# Mutating an antibody Fv against a DUF1330 domain-containing protein

This site on a DUF1330 domain-containing protein posed a problem of mixed chemistry. Helices and strands set acidic and basic side chains beside hydrophobic ones, so a binder had to cover nonpolar surface while finding partners for the polar groups it buried.

Target sequence: MPLTLCVLLWAVDGQVRSLARYEDEVLALVPRHGGRVLSRVRSMPGEDAARPTEVQVIEMPDDAALAAYMGDPDRVALADLRDRSVARTEIVRVEQVVG

Starting Fv: VH: QVQLVQSGAEVKKPGSSVKVSCKASGGTFKYYAVGWVRQAPGQGLEWVGSVFPTFGYKNYARKFQGRVTITADKSSNIAYMELTSLRFEDTAVYYCARDRDDEDPGRINIDSIDFAVWGQGTTVTVSS VL: QSALTQPPSASGSPGQSVTISCTGTYNPNRNMDLVSWYQQHAGKVPKLMIFEVNKRPSGVPDRFSGSKSGNTASLTVSGLQAEDEADYYCSSSLNSSEPQVFGGGTKLTVL

Predicted starting complex, target first:
């Protein structure tokens, strides 16, 4: 059963570029697990720290593929970059609206 | 409202293992972090580890790495903590706990867990 | 030794306000934006009082409030009552591998 995730990311203060690099690397692993990155957007430069730095919509073929992606050794090896770059990640299970 | 009911007290010898269960009723573990927190007699709260069942994403406190396994069965709503190679200092009350409900129950913060629902605790005594 | 440092005790008289501090890691924007506070009465299970620095779960009185400044979070209990006597723990993330760490706890005594 395919699943769609909305991923909201907040950068560590001053680390927008490093968050983008981290996400470049981990999102490249999504196709390995049968997934697709449907959309990836970044907030315009601005003043409101409450807004996410990036929002991504990702599709995975099933729960097992998602778990394999989250535990991928190449993803796990990027933990130090993540810790410098990403202050907060929220994940929402969503459905695509057809139209 | 969700309630967490844990398995009963255990008395174990050093070097053995314990497996504590935690069953959710009136709710689910599927979309929520489930964690284990222990408290030795007269001591503070100590995080043991957590799992996000939907993601299979697990983290263990460094001091327990290699001795603890945390699992959660999404379909049965039972979570488990197994601690091996028991020592006297593992004597504690072990709590299971689940992340809070959000206004949107599918919304998961993987960088923080807010344990809003707690089991009654399981006393594990390690004694010769 | 916890990566979150709390004073071991605090006290106040009924009706007063007491503030309990929780000082964390070097990166205040990562850790201290997601601080939670727990109350534990003797012999009871912990109860979540504050999450995400300053948000209260349903059923927690508004005399419990939270704040942060730099790498220090604070729990303030105003209008202190006898039933507020308990242990209080802060909790936050250390890093990707340890998304949950508790402070050492503060015993609050109501005089």
């Amino acid at each position: 059963m395919p699943l769609t995730l909305c991923v909201l990311l907040w950068a560590v203060d001053g680390q927008v570029r490093s968050l983008a690099r981290y996400e470049d690397e981990v999102l490249a692993l999504v196709p390995r697990h049968g997934g697709r990155v449907l959309s990836r957007v970044r907030s315009m430069p601005g003043e409101d720290a409450a807004r996410p730095t990036e929002v991504q919509v990702i599709e995975m073929p099933d729960d097992a593929a998602l778990a394999a992606y989250m535990g991928d050794p190449d993803r796990v090896a990027l933990a130090d970059l993540r810790d410098r770059s990403v202050a907060r990640t929220e994940i929402v299970r969503v459905e695509q609206v057809v139209g | 409202q969700v309630q967490l009911v844990q398995s009963g007290a255990e008395v174990k010898k050093p070097g053995s293992s314990v497996k504590v269960s935690c069953k959710a009723s009136g709710g689910t573990f599927k979309y929520y972090a489930v964690g284990w927190v222990r408290q030795a007699p007269g001591q503070g709260l100590e995080w043991v580890g957590s799992v996000f069942p939907t993601f299979g994403y697990k983290n263990y406190a460094r001091k327990f790495q290699g001795r603890v396994t945390i699992t959660a069965d999404k379909s049965s709503n039972i979570a488990y903590m197994e601690l091996t190679s028991l020592r006297f200092e593992d004597t504690a009350v072990y709590y299971c706990a689940r992340d809070r409900d959000d206004e949107d129950p599918g919304r998961i913060n993987i960088d923080s867990i807010d344990f809003a629902v707690w089991g009654q605790g399981t006393t594990v005594t390690v004694s010769s | 030794q916890s990566a979150l440092t709390q004073p071991p005790s605090a006290s106040g008289s009924p009706g007063q306000s007491v503030t309990i501090s929780c000082t964390g890691t070097y990166n205040p924007n990562r850790n201290m934006d997601l601080v939670s506070w727990y109350q534990q009465h003797a012999g009871k299970v912990p109860k979540l009082m504050i999450f995400e620095v300053n948000k209260r779960p349903s059923g927690v009185p508004d005399r419990f409030s939270g704040s942060k400044s730099g790498n220090t979070a604070s729990l303030t209990v105003s209008g202190l009552q006898a039933e507020d006597e308990a242990d209080y723990y802060c909790s936050s993330s250390l890093n990707s591998s340890e998304p949950q760490v508790f402070g050492g706890g503060t015993k609050l005594t109501v005089l």

All structures were computed, and every change in binding reflects a model's assessment of the predicted interface rather than a measurement. Each design was built on, and compared with, the best so far, called the template. Binder residues carry VH or VL, all others belong to the target, and numbering is sequential along each chain.

## VH Y31->N / VL S96->Q

VH Y31, in CDR-H1, packed on target R93. VL S96, in CDR-L3, lay against R82 and hydrogen-bonded to D83. The variant was predicted to bind more strongly than the starting Fv and became the template.

In a shifted pose, VH N31 made no steady contact, while VL Q96 hydrogen-bonded to R82 and T89. Its longer side chain plausibly helped by linking helix and strand, though this design could not separate the mutations.

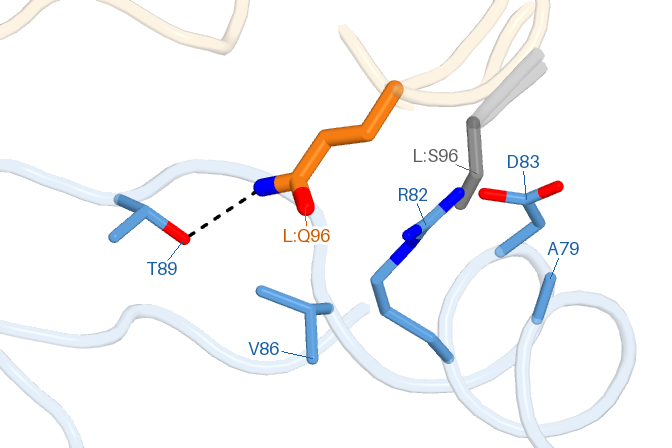
VL S96->Q near target R82, D83 and T89, with the old side chain gray, the new one orange and the target blue. Dashes in these pictures mark polar contacts in a single prediction; the discussion ignores those that don't recur across predictions.

## VH I108->P / VL S97->V

VH I108, in CDR-H3, packed on I91 and paired with its backbone. VL S97, in CDR-L3, hydrogen-bonded to R82 and D83. The mutations yielded a binder expected to grip far less firmly than the template.

No reliable pose emerged. Proline lacks a backbone NH and valine a hydroxyl, so either could have broken hydrogen bonds.

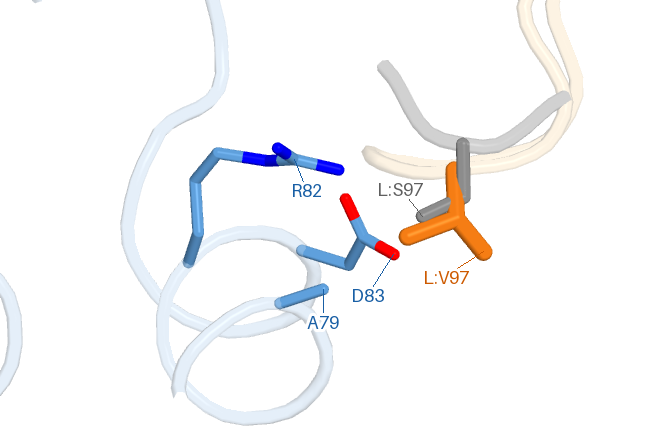
VL S97->V laid onto the earlier design's pose, near target A79, R82 and D83.

## VH R107->Y / VL Q96->S

VH R107, in CDR-H3, formed a salt bridge with E90, and VL Q96 linked R82 and T89. The computed outcome, relative to the template, was a large loss.

The pose moved, with VH Y107 resting on E90 and V92 and VL S96 returning to D83. Losing the charge pair, the glutamine's reach or both could have been responsible.

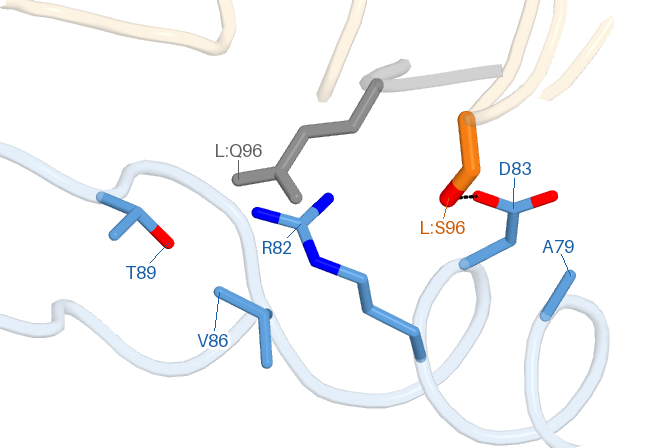
VL Q96->S near target R82, D83 and T89.

## VH I110->N / VH D111->E

In CDR-H3, VH I110 packed on T89 and I91, while VH D111 touched R88 and T89 and hydrogen-bonded to the T89 backbone. In predicted binding, the pair made the binder inferior to the template.

VH N110 only grazed M70 and I91. VH E111 kept the hydrogen bond but not the packing. A polar amide probably suited this hydrophobic patch poorly, though the longer acid may also have contributed.

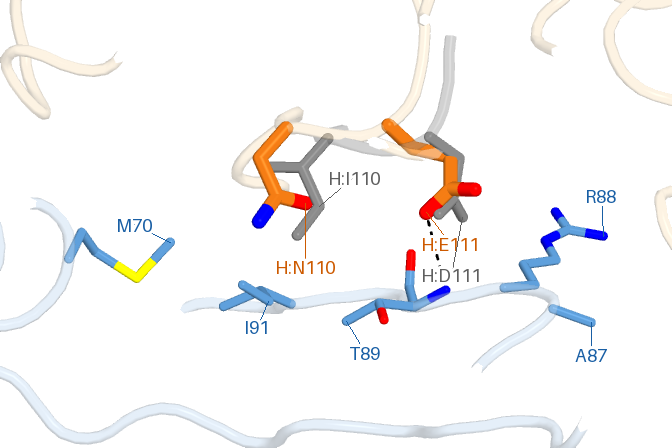
VH I110->N / VH D111->E near target M70, R88, T89 and I91.

## VH G106->P / VL Q96->Y

VH G106, in CDR-H3, made a backbone hydrogen bond with the R93 backbone, and VL Q96 bonded to R82 and T89. The modelled variant was less able to bind than the template.

The pose shifted, and VH P106 lost the R93 bond, merely brushing I91 and V92. VL Y96 reached R75 and D83 and still packed on R82, but gave up both glutamine hydrogen bonds. The new contacts apparently did not repay these losses.

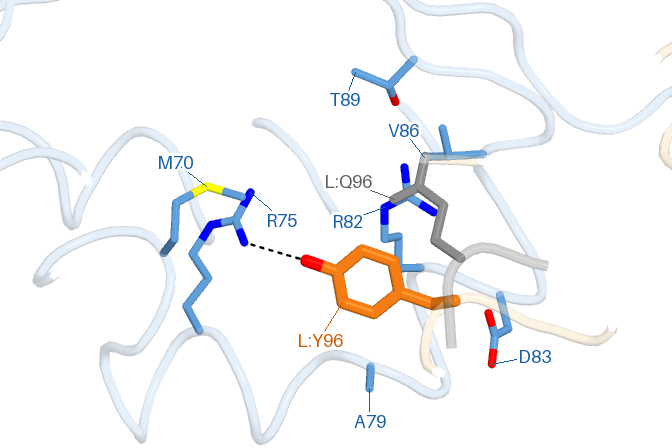
VL Q96->Y near target R75, R82, D83 and T89.

## VH G106->W

VH G106, having no side chain, held R93 through its backbone alone. The tryptophan variant was predicted to show stronger binding and became the template.

VH W106 kept the backbone bond and added packing on R93, while VH I110 formed a backbone pairing with T89. A broad aromatic face suits arginine's flat, charged group and aliphatic stem, which likely explained the gain.

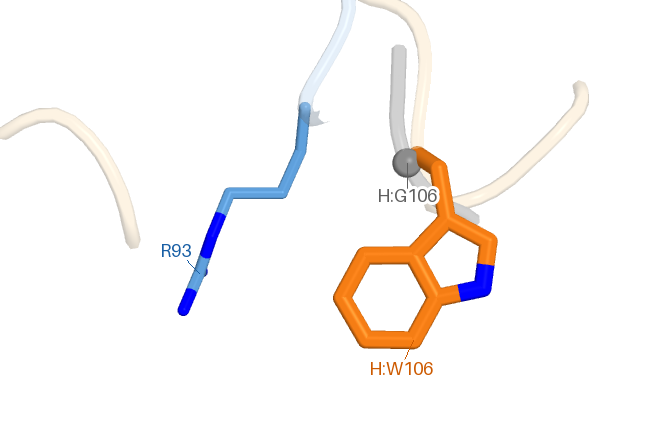
VH G106->W beside target R93.

## VL Q96->S

VL Q96 now packed on V86 as well as R82, and still hydrogen-bonded to R82 and T89. Serine yielded a binder computed to hold the target far less firmly than the template did.

VL S96 touched R82 and bonded to D83 but no longer reached T89, and neighboring VL S97 lost its bond to R82. This lone mutation showed that glutamine mattered, probably for its reach, and suggested that it had driven the first design's gain.

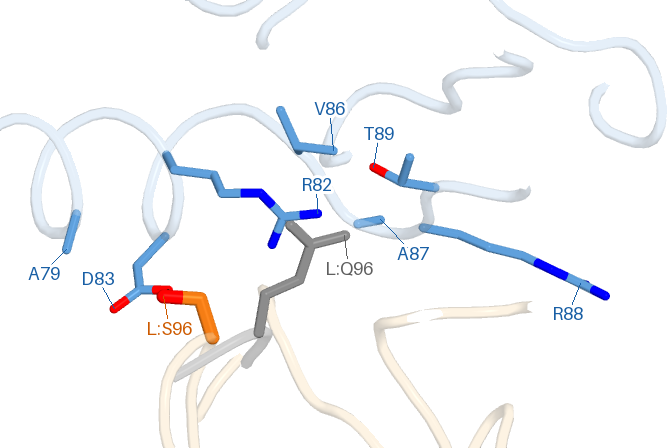
VL Q96->S near target R82, D83, V86 and T89.

## VL N95->Q / VL S97->A

In CDR-L3, VL N95 packed on D83, and VL S97 hydrogen-bonded to R82 and D83. Against the template, the predicted outcome was a large loss.

VL Q95 scarcely met D83, and VL A97 had no lasting contact. Removing the hydroxyl plausibly loosened the loop from the helix, though the longer amide could have shared the blame.

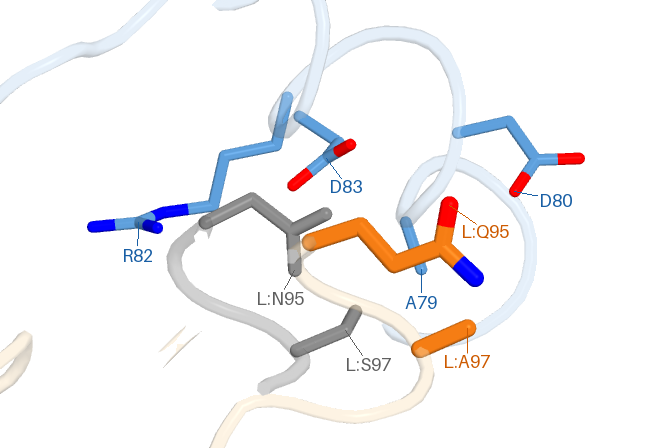
VL N95->Q / VL S97->A near target R82 and D83.

## VH F55->H / VL S97->D

VH F55, in CDR-H2, packed on L66 and I91, while VL S97 bonded to R82 and D83. In modelled binding, these mutations left the design far inferior to the template.

VH H55 touched L66, M70 and I91, and VL D97 formed a salt bridge with R82. However, the bonds to D83 vanished, and VH W106 let go of R93. An acid beside D83, or a more polar ring on hydrophobic surface, may have outweighed the new charge pair.

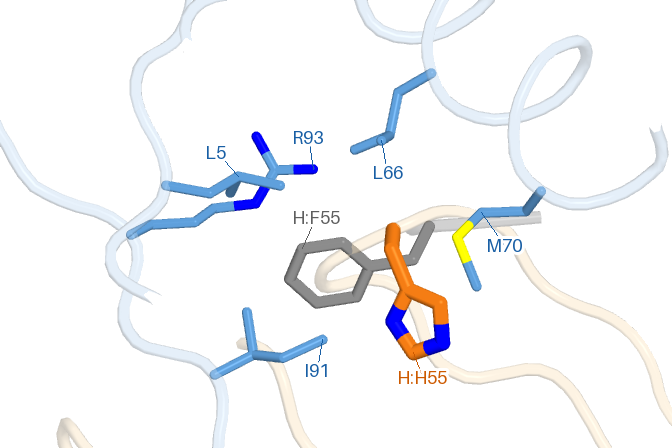
VH F55->H near target L66, M70 and I91.

## VH D111->Q

VH D111 packed on R88 and hydrogen-bonded to the T89 backbone. The glutamine variant was expected to be less able to bind than the template.

VH Q111 stayed on R88 but bonded to the A87 backbone instead, and VL Q96 lost its bond to T89. Together with the earlier glutamate design, this suggested that aspartate's short length suited the position, perhaps along with its charge.

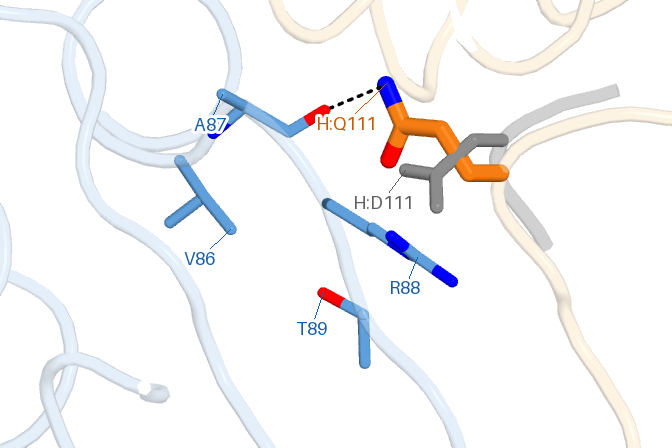
VH D111->Q near target A87, R88 and T89.

## VL N29->F / VL N95->S

VL N29, in CDR-L1, lightly touched V12, D83 and V86, and VL N95 packed on D83. The variant was predicted to bind far more weakly than the template.

VL F29 packed on V12 and R84, but VL S95 hardly reached D83, and VL Q96 lost V86 and T89. Either the bulky ring or the shortened side chain may have unsettled CDR-L3.

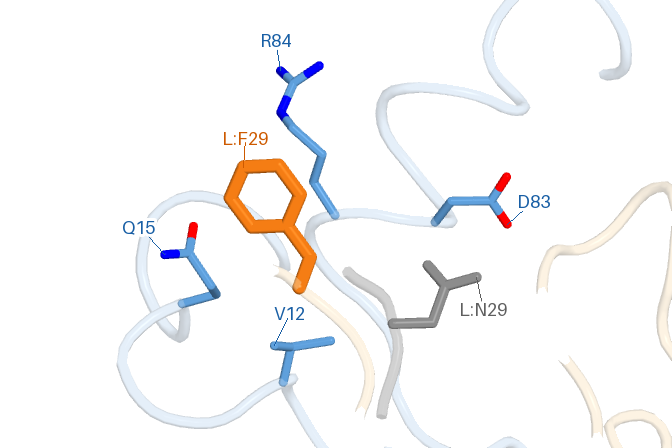
VL N29->F near target V12, D83 and R84, with the old binder laid onto the new pose.

## VH F55->E / VL S97->A

VH F55 lay on L66 and I91, and VL S97 bonded to R82 and D83. The pair yielded a binder predicted to grip much less firmly than the template.

The model could not place it with confidence. A charge on hydrophobic surface and a missing hydroxyl were both plausible causes.

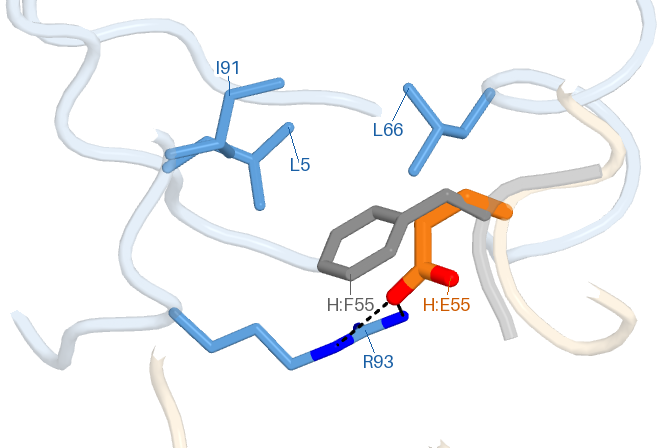
VH F55->E near target L66 and I91.

## VH N109->K / VL N95->K

VH N109, in CDR-H3, only skimmed R88, T89 and E90, while VL N95 rested on D83. The computed outcome was a loss relative to the template.

In a shifted pose, VH K109 found no steady partner, and VL K95 packed on D83 without forming a salt bridge. VH R107 lost its bridge to E90, and VL S97 its bond to R82. The added charges seemed to disturb existing pairs without making their own.

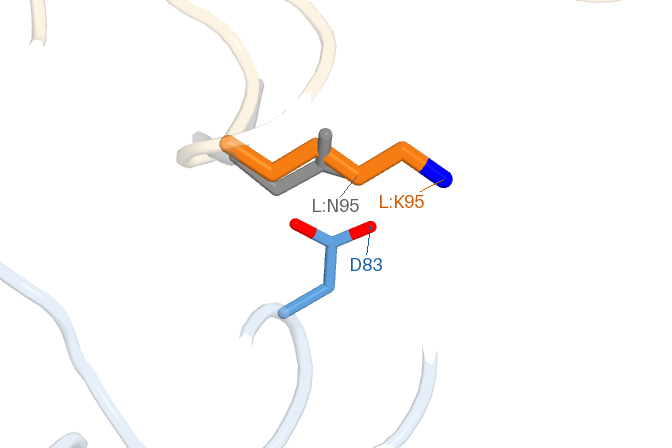
VL N95->K beside target D83.

## VH I108->N / VL Q96->E

VH I108 held I91 by backbone and side chain, and VL Q96 bonded to R82 and T89. In predicted binding, the mutations put the design far below the template.

With no trustworthy pose, contacts offered no explanation. Asparagine may have covered I91 poorly, and glutamate lacks glutamine's side-chain hydrogen-bond donor.

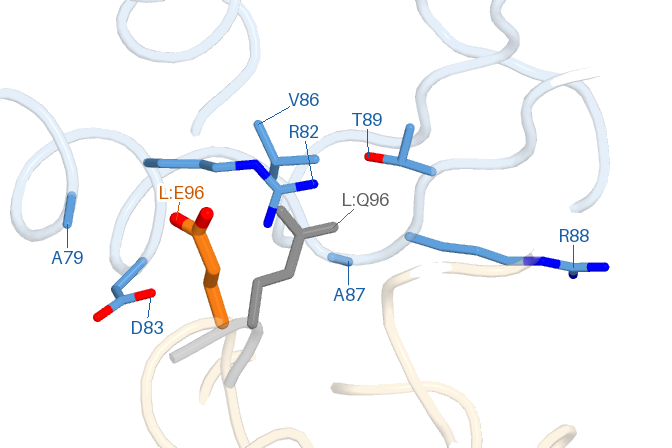
VL Q96->E near target R82, D83 and T89.

## VH Y57->F / VH W106->Y

VH Y57, in CDR-H2, hydrogen-bonded to R82, and VH W106 held R93 by backbone and ring. The modelled variant was better able to bind than the template and replaced it.

VH F57 packed on M70 and R82, and VH Y106 kept both kinds of contact with R93. VH F55 also reached M70, and VH I110 regained I91. Fuller hydrophobic packing probably outweighed the lost hydrogen bond, though neither mutation was tested alone.

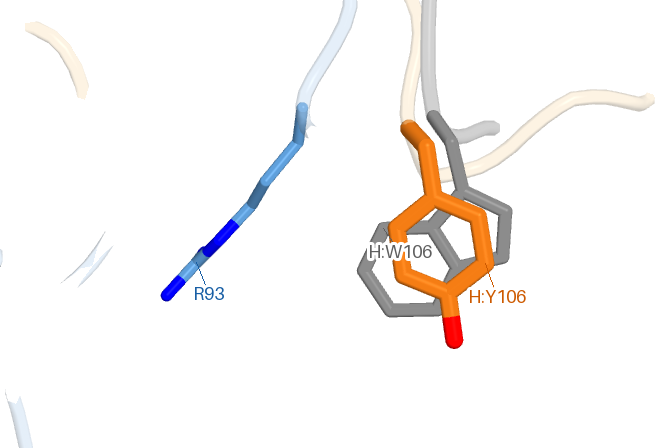
VH W106->Y beside target R93.

## What the predictions favored

The best design carried VH Y31->N / VH Y57->F / VH G106->Y / VL S96->Q. Its interface was confidently modelled, and its predicted binding was far better than the starting Fv's.

Final Fv: VH: QVQLVQSGAEVKKPGSSVKVSCKASGGTFKNYAVGWVRQAPGQGLEWVGSVFPTFGFKNYARKFQGRVTITADKSSNIAYMELTSLRFEDTAVYYCARDRDDEDPYRINIDSIDFAVWGQGTTVTVSS VL: QSALTQPPSASGSPGQSVTISCTGTYNPNRNMDLVSWYQQHAGKVPKLMIFEVNKRPSGVPDRFSGSKSGNTASLTVSGLQAEDEADYYCSSSLNQSEPQVFGGGTKLTVL

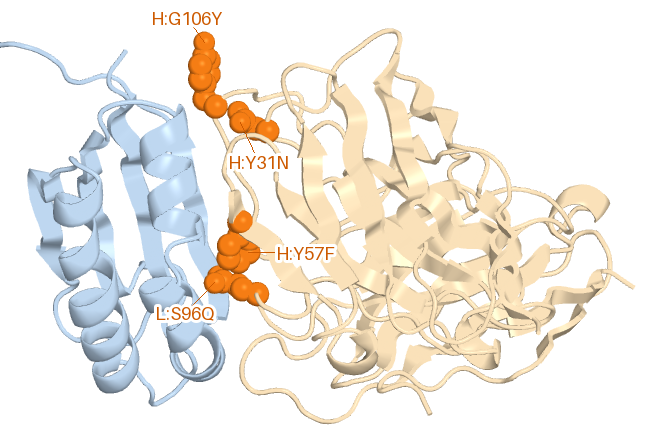
The final complex, with the target pale blue, the binder pale orange and side chains that differ from the start as orange spheres.

Along the target's strand, the predictions favored backbone pairing with R93 and I91, an aromatic side chain at VH 106 against R93, and aspartate at VH 111 bonding to T89. The patch of L66, M70 and I91 appeared to want hydrophobic cover, supplied by VH F55, F57, I108 and I110. Around R82 and D83, neutral polar groups were favored: glutamine at VL 96, reaching across to T89, along with VL N95 and S97.

The clearest things to avoid were serine at VL 96 and glutamine at VH 111, each tested alone. Evidence from paired mutations also argued against prolines in the strand-pairing part of CDR-H3, polar groups on the hydrophobic patch, replacing VL S97, and adding charges merely because an opposite charge lay nearby.